Swaps in a nanobody modelled against a nitroreductase

The target is a nitroreductase from Actinomycetes: MTEFNHRVITEFRANNGRAGAWGTHLVLIHHRGVRSNTARINPAMSLREGDAWLVVGSAMGAPRDPAWVVNLRAHPDIDIEAVVGGHLATIPVRATELTGDQRDTAFGRFVKIALAFASYQAKAGRTLPVIRFDPATS

The starting nanobody, numbered sequentially along its chain, is: QVQLQESGGGLVQPGGSLRLSCAASGSLVSQYNIGWYRQPPGKQREWVATIGFFGGIRYADSVKGRFAISRDNAKNTVYLQMNDLKPEDTAVYYCNARNLEGESWGQGTQVTVSS

Predicted complex (target, then binder):
Amino acid sequence: MTEFNHRVITEFRANNGRAGAWGTHLVLIHHRGVRSNTARINPAMSLREGDAWLVVGSAMGAPRDPAWVVNLRAHPDIDIEAVVGGHLATIPVRATELTGDQRDTAFGRFVKIALAFASYQAKAGRTLPVIRFDPATS
Amino acid sequence: QVQLQESGGGLVQPGGSLRLSCAASGSLVSQYNIGWYRQPPGKQREWVATIGFFGGIRYADSVKGRFAISRDNAKNTVYLQMNDLKPEDTAVYYCNARNLEGESWGQGTQVTVSS
């Protein structure tokens, strides 16, 4: 984890899930290495969808999926840190990769709030994965 | 990755105006939170204004109403229009680009407000 990532995570936690100009559009993804099972945390931009959260594995348009997407495919039952009811909480979730029309509709919401996502998609040469986090049922 | 070049600084009388430019290369300004910071003589660098990844604009209280930040995506440039300049606005002004992967700084441009 980079020194910059540590600063973002620290700011997020210290400010009840608000991180500067990102506002409350961040979640912290607690993911595990595919084989190592090593715990990692990555901040990601998010949108709410009902009780779920959406994130995009954009890697700023890099040609490969980010490691946390690969890890979530292998280990989809994880925790996120997110704002719920105005307060930061750690929430057990199940990650589902959206496909087809569901993926396209969800991705369109990201493009609507930030044109940069369209640029990432154009640069990447791959379909940027969209992951939905659903709160885990009891 | 993103490289930032500030310009538009100079010497100006109190009450005057300057427009700073932050030209980006290697990446698009729309992909970042872009901020202006300044370092007055003998003081620490302080935040001035931000235009966010999501388009939100925020200002430090000391410049609110006098400064305006804007973004021109076609020119890949962020501007800081500085009006009603005061001696306390004298500083080196820096552009900053920040995303979730890291941040980049420009080299700075000097603004001097003096009679």
């Amino acid at each position: 984890m980079t020194e910059f990532n540590h600063r973002v995570i620290t700011e997020f936690r210290a400010n009840n899930g608000r991180a500067g100009a990102w506002g409350t559009h961040l979640v912290l993804i607690h993911h595990r290495g595919v084989r190592s099972n090593t715990a990692r945390i990555n901040p990601a931009m998010s949108l709410r969808e009902g009780d779920a959260w959406l994130v995009v594995g954009s890697a700023m348009g890099a040609p490969r999926d980010p490691a946390w997407v690969v890890n979530l495919r292998a280990h989809p039952d994880i925790d996120i840190e997110a704002v719920v009811g105005g307060h930061l909480a750690t929430i057990p979730v199940r990650a589902t990769e959206l496909t087809g029309d569901q993926r396209d509709t969800a991705f369109g919401r990201f493009v609507k709030i930030a044109l940069a996502f369209a640029s990432y998609q154009a640069k990447a040469g791959r379909t940027l994965p969209v992951i939905r986090f659903d709160p885990a049922t009891s | 990755q993103v490289q930032l070049q500030e310009s538009g600084g100079g010497l100006v009388q109190p009450g005057g105006s300057l427009r700073l430019s932050c030209a980006a290369s290697g990446s698009l300004v729309s992909q970042y939170n872009i901020g202006w910071y300044r370092q007055p003589p003998g003081k620490q660098r302080e935040w001035v204004a931000t235009i966010g990844f999501f388009g939100g604009i925020r200002y430090a209280d000391s410049v609110k109403g006098r400064f305006a930040i804007s973004r021109d995506n076609a020119k890949n440039t962020v501007y800081l229009q500085m009006n009603d300049l005061k001696p306390e606005d004298t500083a080196v002004y820096y552009c900053n680009a920040r995303n979730l992967e890291g941040e980049s700084w420009g080299q700075g441009t000097q603004v001097t407000v003096s009679s």

All structures and binding outcomes here are model predictions, and none has been measured.

1. Asn99His/Gly102Pro, both in CDR3, ranks far lower than the starting design. Asn99 lies against target Met60 and Gly102 grazes target Phe4, but the variant has no reliable pose to compare. Proline may restrict the loop's backbone, though either swap could be responsible.

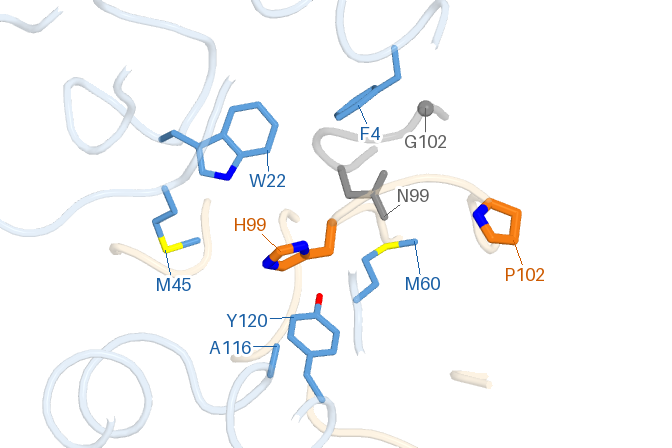
Asn99His/Gly102Pro near target Phe4, Trp22 and Met60, with old side chains gray, new ones orange and target residues blue. Only one of the repeated predictions is pictured each time, with dashes for its possible hydrogen bonds; only those that persist from model to model count as bonds in the text.

2. Gln31Glu/Gly56Ile is computed to be favorable and becomes the working design. In CDR1, Glu31 keeps the glutamine's packing against target Ala116 and Tyr120 and adds a salt bridge to Lys123 on the same helix. CDR2 position 56 makes no lasting contact before or after. Binder Asn33 also gains target Trp22, and binder Arg58 hydrogen-bonds to the backbone of target Gly20, so the charge pair is only one possible cause.

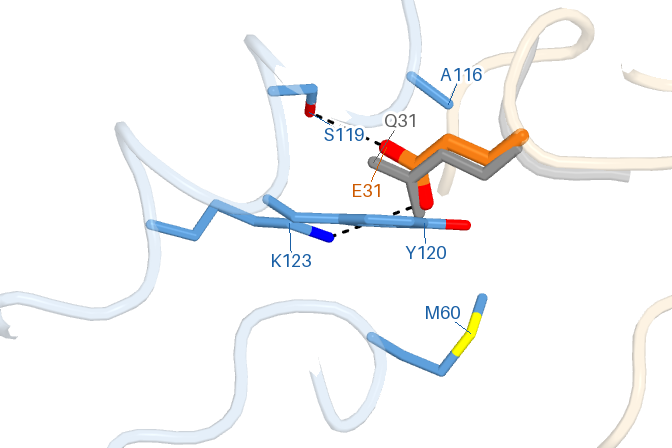
Gln31Glu beside target Ala116, Tyr120 and Lys123.

3. Ser30Asn/Glu31Gln ranks about level with the working design and is not kept. Gln31 retains the packing but gives up the bridge to target Lys123, and the hydrogen bond from binder Arg58 goes too. Asn30 brushes target Leu115 and Ala116, where serine brushed only Ala116. Unless the asparagine compensates, the salt bridge seems to be worth little.

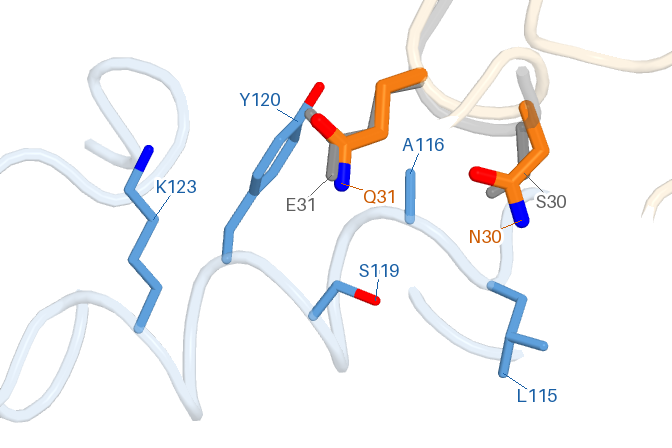
Ser30Asn/Glu31Gln with target Leu115, Ala116, Tyr120 and Lys123.

4. Phe54Gln/Gly102Val is predicted to be damaging. The CDR2 phenylalanine rests on target His25, Met45, Ile113 and Ala114, a largely nonpolar patch that suits a ring. Glutamine only skims Ala21, His25 and Ile113, and neighboring binder Phe53 loses target Ala116 and Phe117. Binder Asn33 loses target Trp22, while Val102 adds just a light touch on target Met60. The missing ring is the likelier cause, but it is not tested alone.

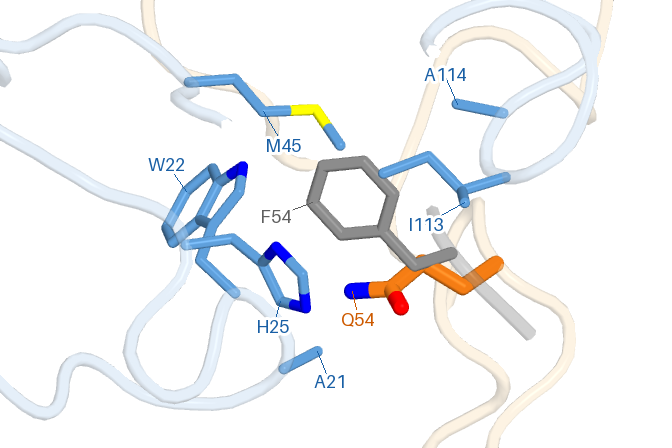
Phe54Gln among target His25, Met45, Ile113 and Ala114.

5. Ser30His/Thr50Val ranks higher, and both swaps join the working design. Where serine scarcely reaches target Ala116, histidine packs against Leu115 and Ala116 and hydrogen-bonds to Ser119. Its flat ring with polar nitrogens plausibly suits this mixed stretch of helix. In CDR2, Val50 keeps threonine's contact with target Ala21, with a methyl in place of the hydroxyl. The gain comes despite the loss of binder Arg58's hydrogen bond.

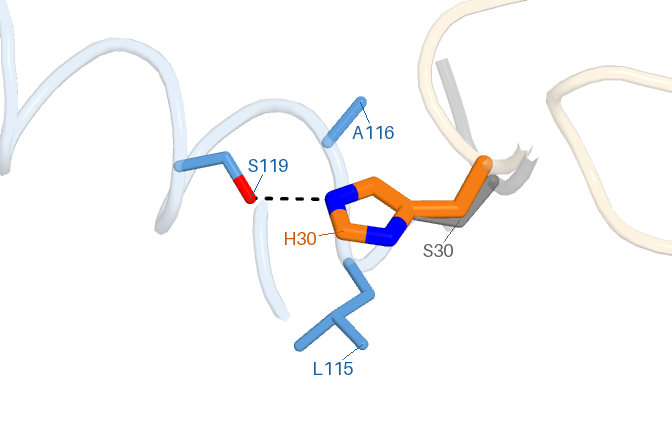
Ser30His against target Leu115, Ala116 and Ser119.

6. Glu101Arg/Glu103Lys is computed to be strongly unfavorable. In the working design's CDR3, Glu101 lies on target Met60, while Glu103 lies on target Phe4 and pairs with Arg7. The variant cannot be placed with confidence. Reversing both charges would remove that pair and bring a lysine toward Arg7, so repulsion is a reasonable inference.

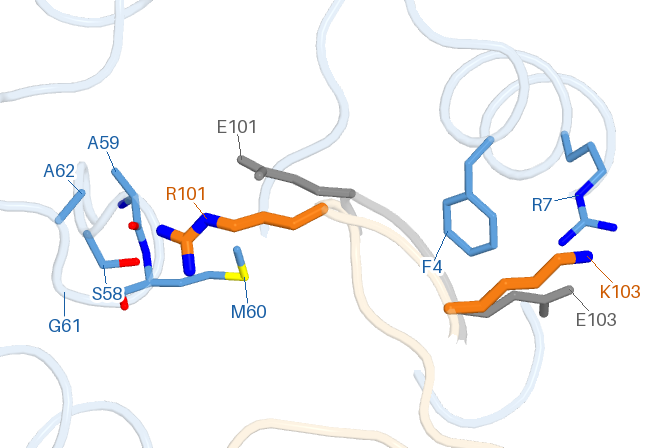
Glu101Arg/Glu103Lys laid onto the earlier design's pose, near target Phe4, Arg7 and Met60.

7. With Asn99Gln/Gly102Pro, the design ranks far lower. Gln99 keeps target Met60 and adds a hydrogen bond to Tyr120, and binder Phe53 gains target Trp22. However, Pro102 has no stable contact, and binder Glu101 and Glu103 come away from target Met60 and Phe4, respectively. The proline may distort this end of CDR3, although both designs containing it also alter position 99.

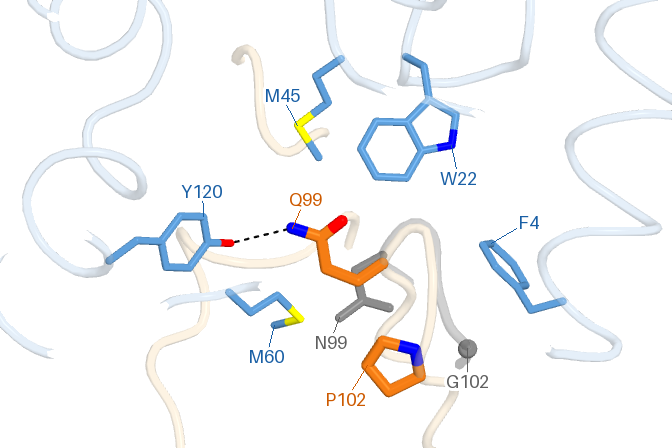
Asn99Gln/Gly102Pro with target Phe4, Met60 and Tyr120.

8. Arg98Met/Leu100Val, again in CDR3, is predicted to be very damaging. Met98 preserves arginine's packing on target Phe4 and Trp22 and removes a positive charge close to Arg7, but forfeits the salt bridge to Glu11. Leu100 fits among target Trp22, Leu26, Pro43, Ala44 and Met45, whereas the shorter valine reaches only Trp22 and Pro43. Both losses probably matter, and new CDR1 contacts with target Tyr120 and Met60 do not offset them.

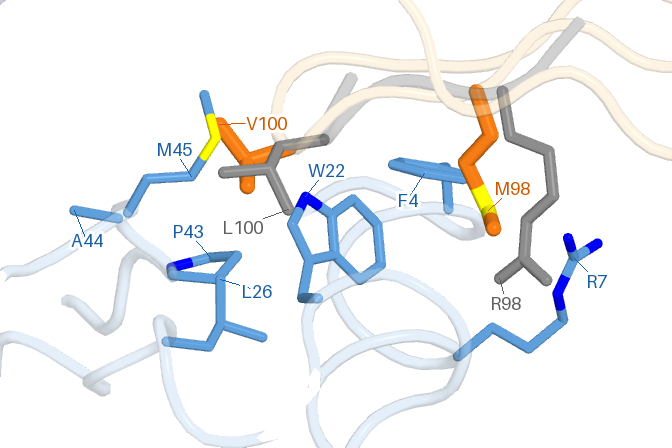
Arg98Met/Leu100Val among target Phe4, Arg7, Trp22, Leu26, Pro43 and Met45.

9. Asn33Asp/Ile56Leu ranks well below the working design. Asn33, in CDR1, sits against target Ala21 and Trp22, and Ile56 just touches Ala21. A charge beside those nonpolar residues could be costly, but with no dependable pose for the variant, that remains a guess.

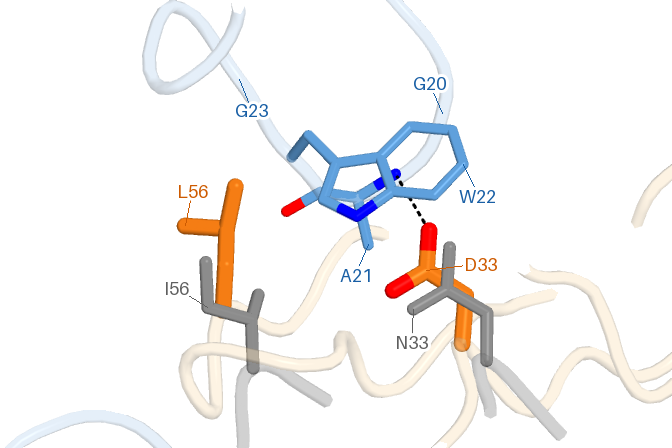
Asn33Asp/Ile56Leu by the target loop from Gly20 to Gly23.

10. Val50Leu/Leu100Trp is computed to be highly unfavorable. Leu50 meets target Ala21 as valine does. Trp100 keeps most of leucine's partners, loses target Ala44 and spreads onto Phe4, Val8 and Met60, while binder Glu103 loses target Phe4. More contact is no advantage here. Taken with the valine in design 8, this suggests a site sized for leucine, though Leu50 may share the blame.

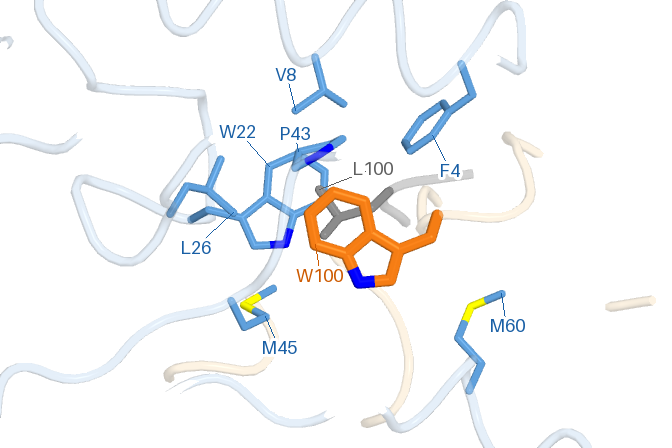
Leu100Trp among target Phe4, Val8, Trp22, Leu26, Met45 and Met60.

11. For Asn33Arg/Asn99Tyr, the predicted effect is severely damaging. The two asparagines contact the target at Ala21 and Trp22 (from position 33) and at Met60 (from 99). Both replacements are much larger and might crowd the interface, but the model settles on no clear binding mode.

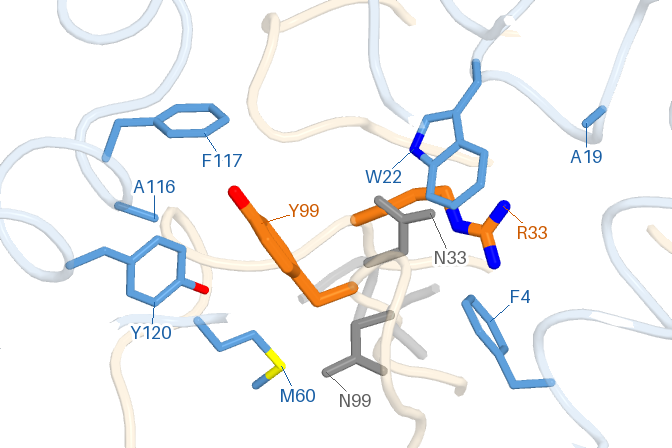
Asn33Arg/Asn99Tyr near target Trp22, Met60 and Tyr120.

12. Glu31Tyr/Leu100Val ranks much lower. Its pose is uncertain, but tyrosine cannot form the salt bridge to target Lys123, and valine again shortens the side chain that reaches target Leu26 and Met45. Since Gln31 is tolerated in design 3, tyrosine's bulk or an underfilled site at position 100 is a likelier cause than the lost charge.

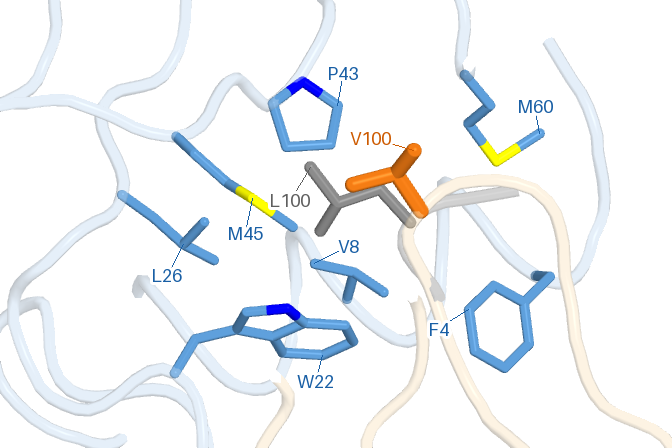
Leu100Val laid onto the earlier design's pose, amid target Trp22, Leu26, Pro43 and Met45.

13. Glu31Trp/Gly102Ala is computed to be very unfavorable, and it too lacks a trustworthy pose. A large ring may not fit where glutamate lies along target Ala116 and Tyr120. Alanine also takes some backbone freedom from CDR3 near target Phe4, and the two effects cannot be separated.

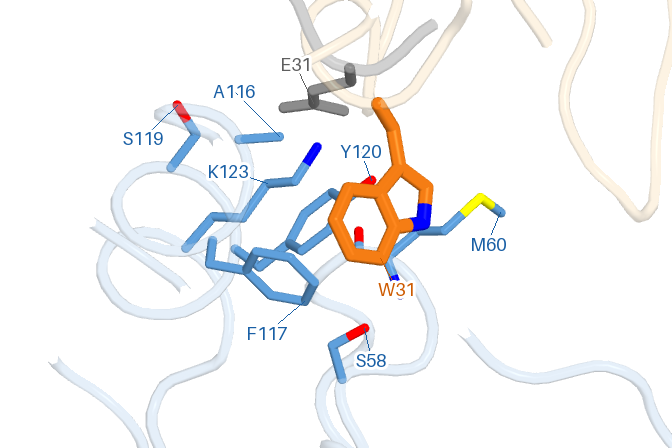
Glu31Trp laid onto the earlier design's pose, beside target Ala116, Tyr120 and Lys123.

14. Gly52Tyr/Phe53His, both in CDR2, ranks far lower. Gly52 passes close to target Ala21, and Phe53 covers target Met45, Ala114, Ala116, Phe117 and Tyr120. No convincing complex emerges for the variant. Tyrosine may lack room, and histidine may be too polar for that hydrophobic surface.

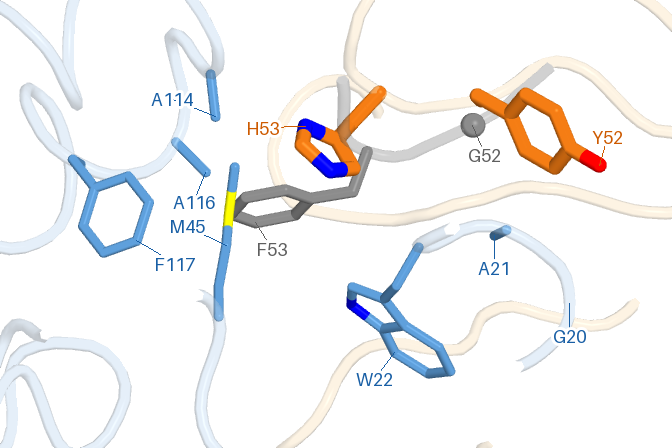
Gly52Tyr/Phe53His near target Ala21, Met45, Ala114 and Phe117.

15. Leu28Ser/Phe53Ile is predicted to be strongly advantageous and becomes the working design. In CDR1, Ser28 gives up leucine's faint contact with target Ser119, and Ile53 keeps only target Met45 of the phenylalanine's partners. Meanwhile binder Glu31 settles onto target Ser119, and binder Ile56 onto target Ala21. These contacts do not explain so large a gain. A compact nonpolar residue at 53 may let the loops seat better, but Ser28 could contribute as well.

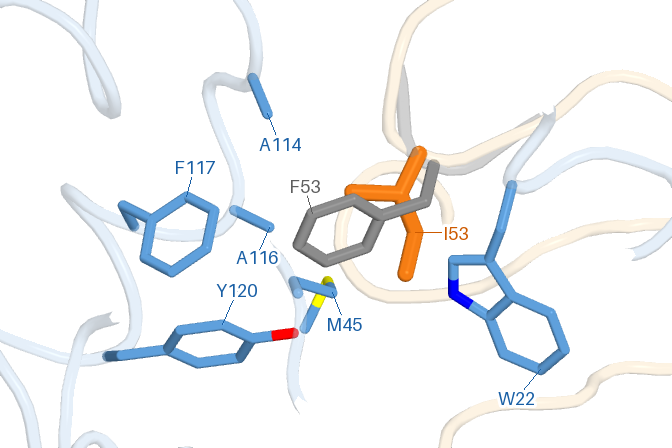
Phe53Ile with target Met45, Ala114, Ala116, Phe117 and Tyr120.

16. Ser27Asp/Asn33Ile ranks lower and is not kept. Asp27 turns a marginal CDR1 contact with target Lys123 into a salt bridge, and Ile33 packs on target Ala21 and Trp22 as asparagine does. Binder Phe54, however, loses its contact with Trp22. That may outweigh the new charge pair, although neither swap is tested alone.

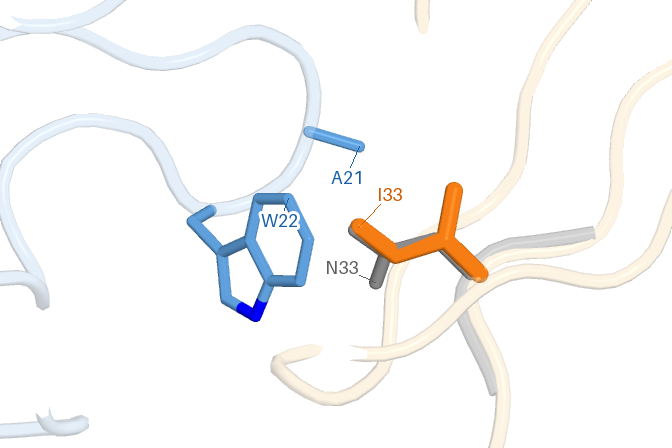
Asn33Ile against target Ala21 and Trp22.

The best design overall is design 15, which carries Leu28Ser/Ser30His/Gln31Glu/Thr50Val/Phe53Ile/Gly56Ile and ranks far above the start, with a confidently modelled interface: QVQLQESGGGLVQPGGSLRLSCAASGSSVHEYNIGWYRQPPGKQREWVAVIGIFGIIRYADSVKGRFAISRDNAKNTVYLQMNDLKPEDTAVYYCNARNLEGESWGQGTQVTVSS

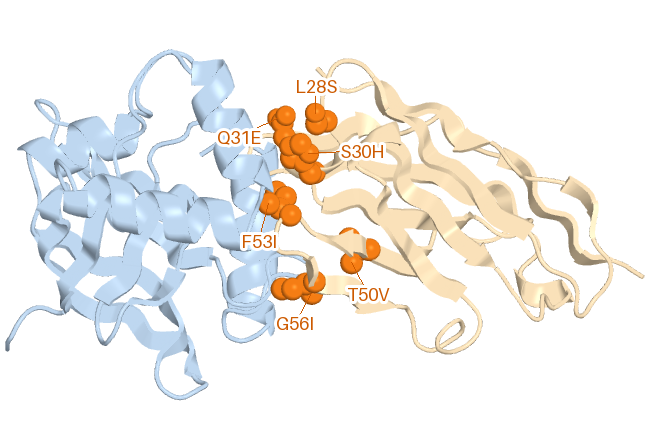
The final complex, with the target pale blue, the binder pale orange and side chains that differ from the start as orange spheres.

Because the swaps come in pairs, preferences at single positions are inferences. The predictions favor a hydrophobic center around target Trp22 and Met45, with binder Leu100 reaching in toward target Leu26 and Pro43, and binder Phe54 covering target His25, Ile113 and Ala114. They favor compact nonpolar side chains nearby, with Ile53 on target Met45, and Val50 and Ile56 on target Ala21.

At the edges, they favor polar groups matched to the target's helices. Binder His30 hydrogen-bonds to target Ser119, and binder Arg98 and Glu103 pair with target Glu11 and Arg7, respectively. Position 31 suits glutamate along target Tyr120, though its bridge to Lys123 appears dispensable.

They also favor keeping binder Asn33, Asn99 and Gly102, since every design that changes one of them ranks lower. The swaps to avoid are large rings at binder positions 31 and 52, polar replacements at 53 and 54, a smaller or larger side chain at 100, and positive charges at 101 and 103. An added contact or salt bridge does not by itself mean stronger predicted binding to this target.